# Reading an interface: a minibinder against a DUF86 protein

The binder covers a patch formed by helices and a connecting loop, where oily side chains lie among charged and polar ones. That surface belongs to the target, a DUF86 domain-containing protein from the PVC group of bacteria.

Target sequence: MKYNGVIQRKFTLLDKHLLELQKHLKDINFSTFKNDWALRCMAERSLQVMVEIVIDIAERIIAIEDAGPTATSAEALEKLEKLGVIKSALSYGNMIKFRNFIVHQYEEIDPEIVFNIAKNQLDKFRMFRDEIDKIE

Starting binder sequence: HVERTLDRLRAREGADDIEVLILMAAQNFSRNGADEAALQAAVAMAFGDIFGGVSEEERQALLAEVRRRYEERKREEAQ

The predicted pose of the binder on its target:
Amino acid sequence: MKYNGVIQRKFTLLDKHLLELQKHLKDINFSTFKNDWALRCMAERSLQVMVEIVIDIAERIIAIEDAGPTATSAEALEKLEKLGVIKSALSYGNMIKFRNFIVHQYEEIDPEIVFNIAKNQLDKFRMFRDEIDKIE
Amino acid sequence: HVERTLDRLRAREGADDIEVLILMAAQNFSRNGADEAALQAAVAMAFGDIFGGVSEEERQALLAEVRRRYEERKREEAQ
């Protein structure tokens, strides 16, 4: 693997969040999720951390490759695509949309958004790790 | 109608991805005054660049669906 050290420690943290989300949301439907304040807080915080890990790794790889500064997280993913590190920045578009959504948040995030990402979008995080780990 | 257009969009782009974007647009719509300008902005922000744009028929269907989700949520909150 070309990318190791700090990046691999961050992937270890990402994997921990993925495992905990999967464990705690196993067999949980939205009605149960909506009515469980602690479960919502855990999922919301874990997703926030996971998205920030992805963006941080993208920016670190751009710095390692000396591919210039980026103005936005979307630009960072586009640069990873141009470098051939990931196949398509579009695959991770919902991560970027979600991150931008939470950054402008002064009210509670709609629990339906959190639940849908935690139940249906976690493979995007695994795909990002797998694509980065394939780089020699 | 709207449902058929949304189903085609979901099939093309991924139903899970579209659902998350609709929900985020609905919350942004609500937060920004829930008027026509807020609706247009919320849908443009959610669906603009990621999908390479949507047809006008698709855009109208998304506007309708985002408003419907907002109204459904307001009914739930009133109870």

The binder is a helical miniprotein of 79 residues that meets the target mainly through its second helix. Below, residues numbered up to 79 are the binder's, and those numbered 90 or higher are the target's. All structures and outcomes here are computed predictions, and none has been checked by experiment.

Each candidate makes one or two swaps in the parent, meaning the best design so far, and replaces it only if predicted to bind better.

## 1. I50V

What is the expected binding outcome of I50V? Probably unchanged binding, so the parent stays. In a binder loop, I50 rests against the target's G93 and K97. The shorter valine keeps only K97, and Q27 also loses touch with I109. These contacts appear to matter little here.

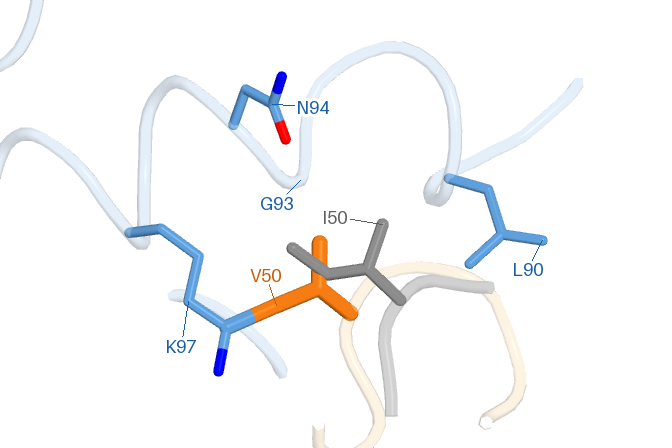
I50V beside target L90, G93, N94 and K97, with the old side chain gray, the new one orange and target residues blue. Throughout, dashed lines are the polar contacts of just the one model drawn; the description keeps to bonds found in a majority of the models.

## 2. L23I and D49G

What do L23I and D49G do to the interaction? They are predicted to loosen it, and neither is kept. L23 on helix 2 lies against E112 and I113, while loop residue D49 grazes L90. The candidate cannot be placed reliably on the target. Isoleucine's branching near the backbone or glycine's flexibility could be responsible, but their effects cannot be separated.

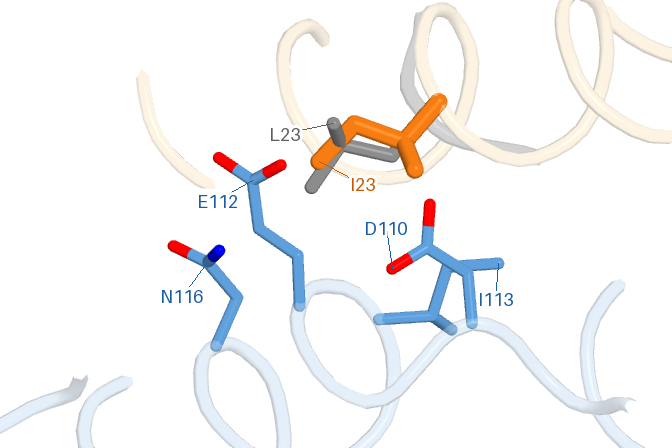
L23I with target D110, E112, I113 and N116.

## 3. M24F

Does the M24F candidate bind less well than the parent? No, it is predicted to bind better and becomes the parent. On helix 2, phenylalanine meets the same K97, F98, F101 and I113 as methionine. V20 gains contact with N94, while packing fades between D17 and N94, N28 and F101, and I50 and G93. A rigid ring plausibly fills this aromatic patch better than a flexible chain.

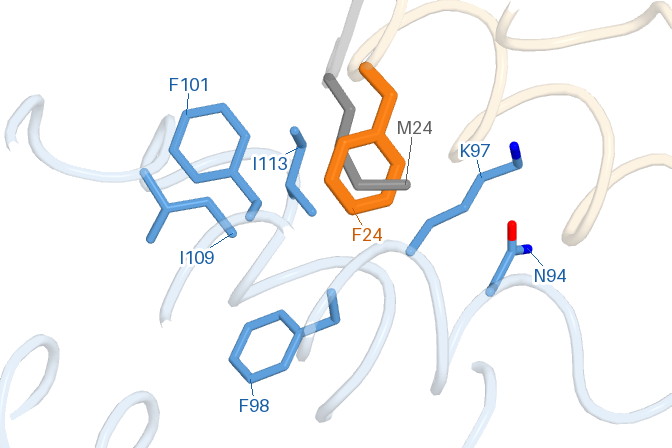
M24F among target K97, F98, F101, I109 and I113.

## 4. A46W

What does A46W do to affinity? It reduces predicted affinity, so alanine stays. A46 on helix 3 only brushes K97, whereas tryptophan presses against it. R31 trades its hydrogen bond to Q105 for a salt bridge to E107 and a bond to the E108 backbone, while Q27 loses its hold on that backbone and on I109. The bulky ring may shift the binder at Q27's expense.

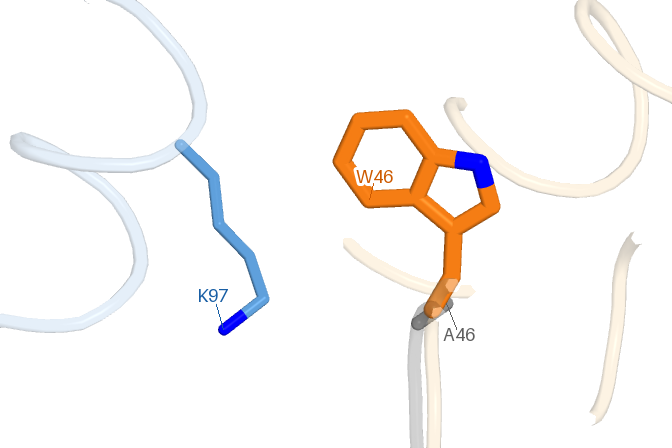
A46W next to target K97.

## 5. M45E and R73K

Are M45E and R73K likely to strengthen binding? Yes, that is the prediction, and both carry forward. On helix 3, E45 keeps the backbone hydrogen bond that M45 makes to K97. On helix 4, K73 keeps arginine's salt bridges to D110 and E112. The unchanged contacts do not explain the gain, and this candidate alone cannot credit either swap.

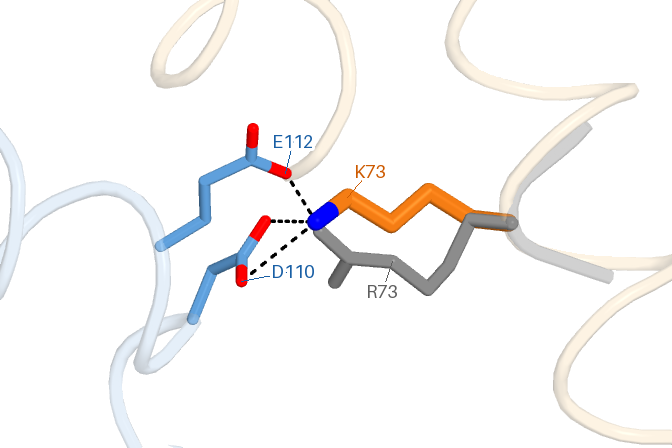
R73K with target D110 and E112.

## 6. L21A

What binding outcome is expected from L21A? Probably improved binding, making this the new parent. L21 on helix 2 leans on K97, while alanine merely skims N94. The backbone hydrogen bond to K97 passes from E45 to A46. Removing bulk may let that target lysine settle more comfortably against helix 3.

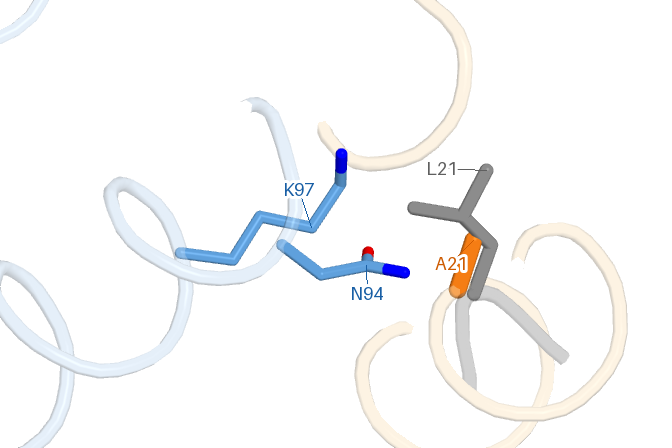
L21A near target N94 and K97.

## 7. A46S

What does A46S do to the interaction? Nothing notable: the modelled interaction holds, and the parent stays. Serine keeps alanine's hydrogen bond to K97. Because that bond uses the binder's backbone, a small added hydroxyl probably has little to offer it.

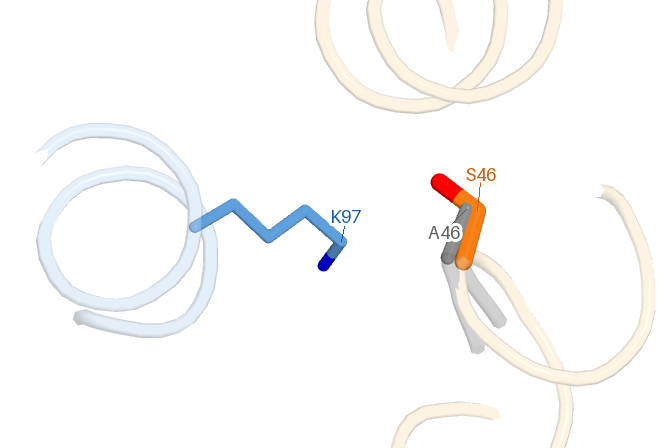
A46S beside target K97.

## 8. F24R and Q27K

Does the candidate with F24R and Q27K bind less well than the parent? Yes, far less well in the prediction, and it is dropped. In the parent, F24 nestles among K97, F98, F101, I109 and I113, while Q27, a helical turn away, hydrogen bonds to the target loop. No dependable binding arrangement emerges for the candidate. Burying a charge near K97 and disrupting the loop bonds are both plausible costs.

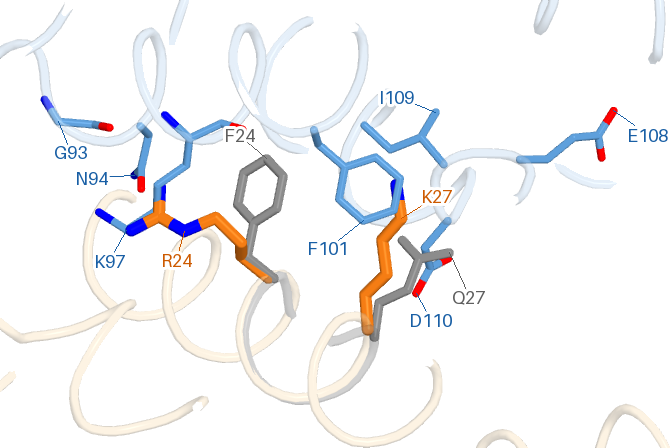
F24R and Q27K, overlaid on the parent's pose, with target N94, K97, F101, E108, I109 and D110.

## 9. D16Q

How does D16Q affect affinity? It lowers computed affinity, so D16 remains. Both side chains sit against N120 from helix 2, leaving the drop unexplained by contacts. Aspartate's negative charge may suit this end of the site, which includes the target's K124.

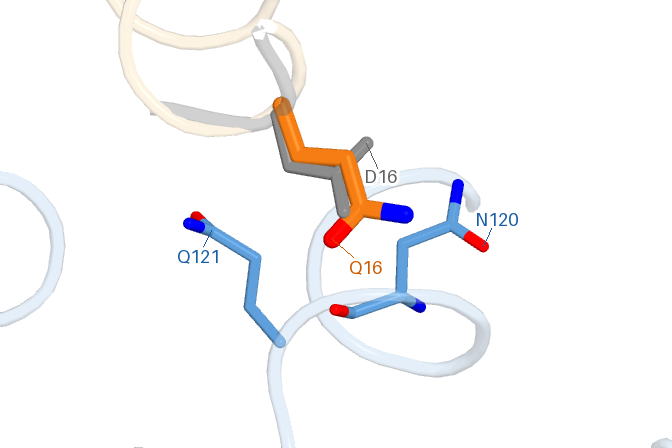
D16Q with target N120 and Q121.

## 10. V20Y and Q27I

Are V20Y and Q27I likely to strengthen binding? No, they are predicted to weaken it greatly, and both are discarded. V20 on helix 2 fits against N94 and I117, and Q27 bonds to E107 and the backbone of E108 and D110. The candidate's placement is too uncertain to read new contacts. Tyrosine may be too large, and isoleucine's side chain cannot hydrogen bond, but neither swap is isolated here.

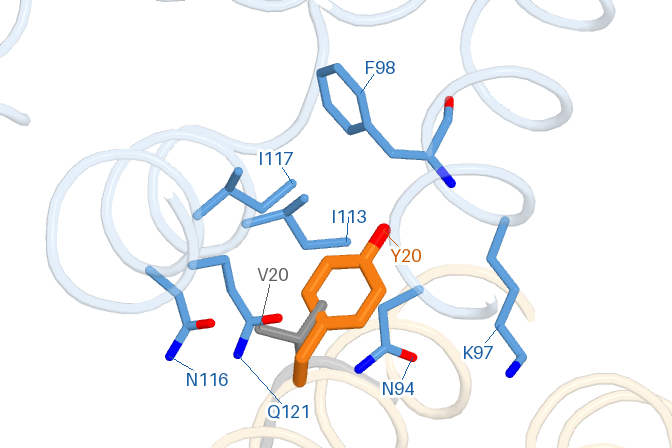
V20Y among target N94, F98, I113, I117 and Q121.

## 11. Q27V

What is the expected outcome of Q27V? Probably much diminished binding, so glutamine stays. Valine still touches F101 and D110, but gives up I109 and the hydrogen bonds to E107, E108 and D110. F24 also loses I109, and R31 moves from E107 to F101. This single swap suggests that the loop needs glutamine's reach and its amide, which can both donate and accept hydrogen bonds.

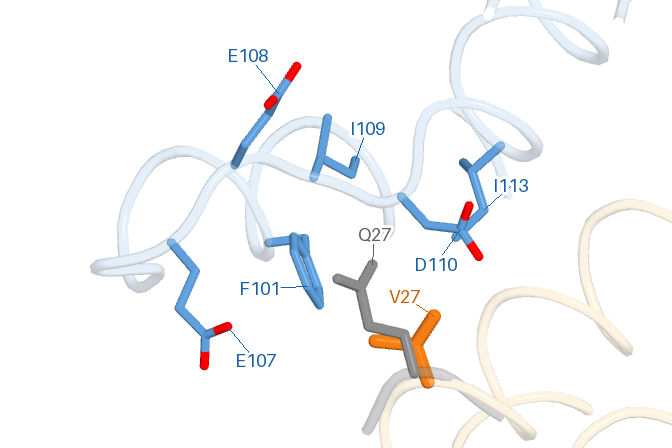
Q27V with target F101, E107, E108, I109 and D110.

## 12. K73R

What does K73R do to the interaction? It loosens the modelled interaction, and lysine is retained. Either residue forms salt bridges with D110 and E112, so the contacts give no clear reason. This reversal does isolate position 73, suggesting that lysine contributes to the gain in candidate 5. The part played by M45E remains unknown.

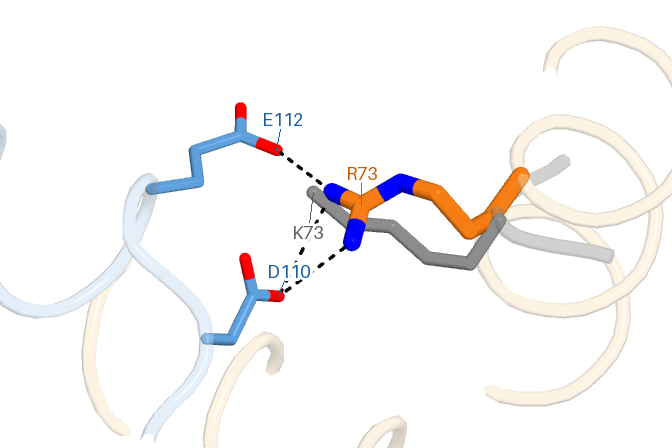
K73R beside target D110 and E112.

## 13. D17P

Does the D17P candidate bind less well than the parent? Yes, it is expected to bind far less well and is set aside. Proline keeps the backbone hydrogen bond to N94 but loses aspartate's hydrogen bond to Q121 and salt bridge to K124. A new bond from the D16 backbone to Q121 appears, and D49 leaves L90. The lost polar pairing is a likely cause, and proline may also distort helix 2.

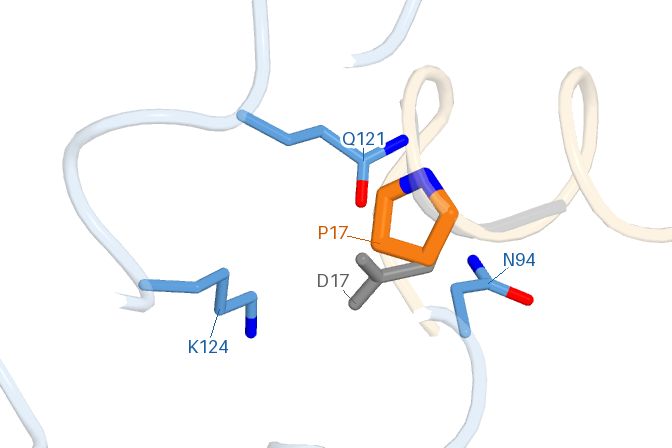
D17P with target N94, Q121 and K124.

## 14. F24Y and E45D

What do F24Y and E45D do to affinity? They sharply reduce predicted affinity, and neither carries forward. Tyrosine keeps K97, F101 and I113 but loses F98 and I109. Position 45 hardly reaches K97 with either acid. A hydroxyl forced into an oily pocket is the more obvious suspect, although the paired swaps leave that unproven.

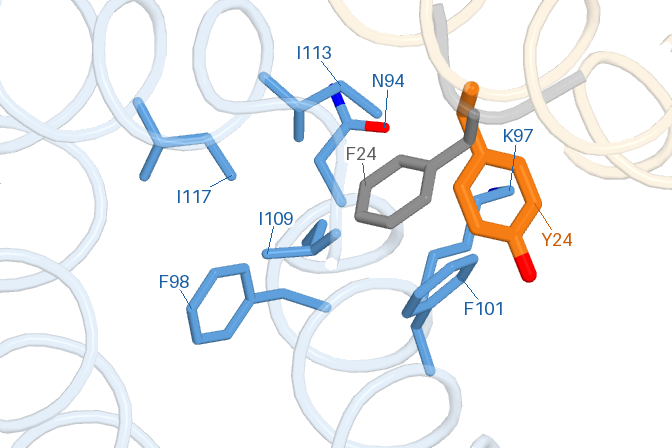
F24Y among target K97, F98, F101, I109 and I113.

## 15. K73H

Is K73H likely to strengthen binding? No, it is predicted to weaken it, so the parent stands. Lysine's salt bridges to D110 and E112 disappear, and histidine finds no lasting contact with the target. Shorter and mostly uncharged at neutral pH, it is probably a poor partner for these acids.

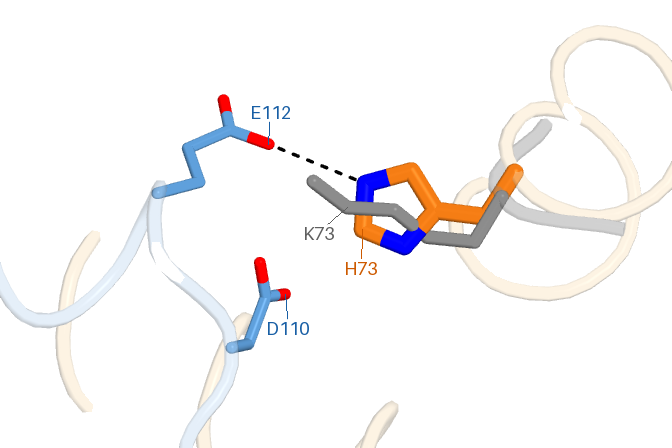
K73H near target D110 and E112.

## 16. F24V

What binding outcome is expected from F24V? Probably greatly diminished binding, so phenylalanine stays. Valine reaches F101 and I113 but no longer K97, F98 or I109, and Q27 loses its hydrogen bond to E107. Being hydrophobic seems insufficient here, since a small side chain likely leaves the pocket partly empty.

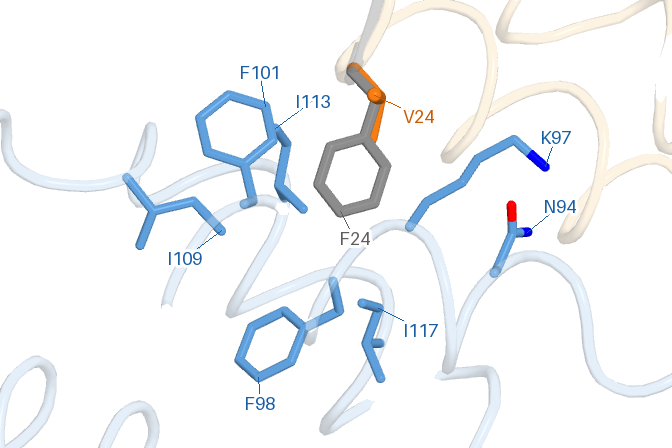
F24V with target K97, F98, F101, I109 and I113.

## 17. D16L

What does D16L do to the interaction? It is predicted to loosen it severely and is not kept. Leucine lies against N120 just as aspartate does, while the distant bond between Q27 and E107 is lost. Local contacts explain little. Taken with D16Q, the result suggests that losing the charge is costly and losing polarity altogether is costlier.

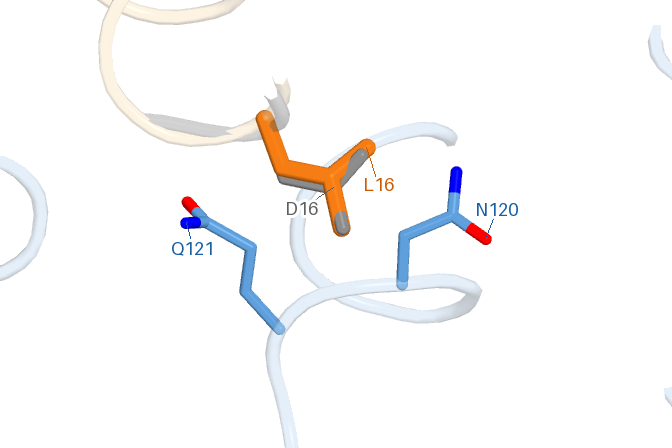
D16L beside target N120 and Q121.

## 18. R31Y

Does the R31Y candidate bind less well than the parent? Yes, less well by prediction, so arginine stays. R31 on helix 2 rests on E107, while tyrosine touches both Q105 and E107. Although the parent shows no salt bridge here, a positive charge near the acidic loop may be worth more than the added contact.

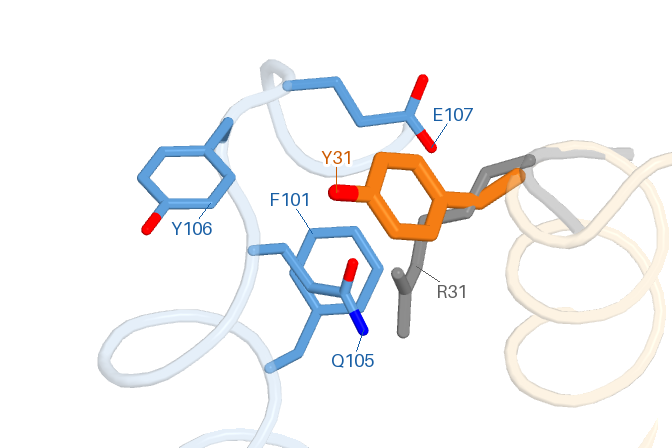
R31Y with target F101, Q105, Y106 and E107.

## The best design and what this target wants

Candidate 6 is the best overall. It carries L21A, M24F, M45E and R73K, and is predicted to bind far better than the start, with a confidently modelled interface.

Final binder sequence: HVERTLDRLRAREGADDIEVAILFAAQNFSRNGADEAALQAAVAEAFGDIFGGVSEEERQALLAEVRRRYEEKKREEAQ

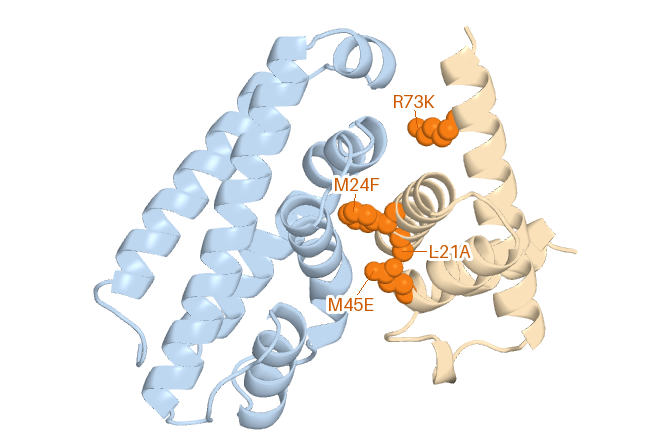
The whole final complex, with the target pale blue, the binder pale orange and side chains that differ from the start as orange spheres.

The predictions favor a helix with a hydrophobic center and polar anchors on either side. At the center, phenylalanine at binder position 24 fills the pocket formed by the target's K97, F98, F101, I109 and I113, flanked by the binder's V20 and L23. On one side, glutamine at 27 hydrogen bonds to the target loop. On the other, aspartate at 17 pairs with Q121 and K124, and aspartate is also preferred at 16.

Around this core, the predictions favor positive charges facing the target's acids: lysine at 73 for D110 and E112, and arginine at 31 near E107. Near K97 they favor small residues, with alanine at 21 and alanine or serine at 46, while position 50 accepts isoleucine or valine.

They argue against shrinking F24, stripping the polar groups from D16, D17 or Q27, removing the charge at 31 or 73, and crowding position 46. A charge or hydroxyl at 24 and a large ring at 20 also look unfavorable, though that evidence comes only from paired swaps.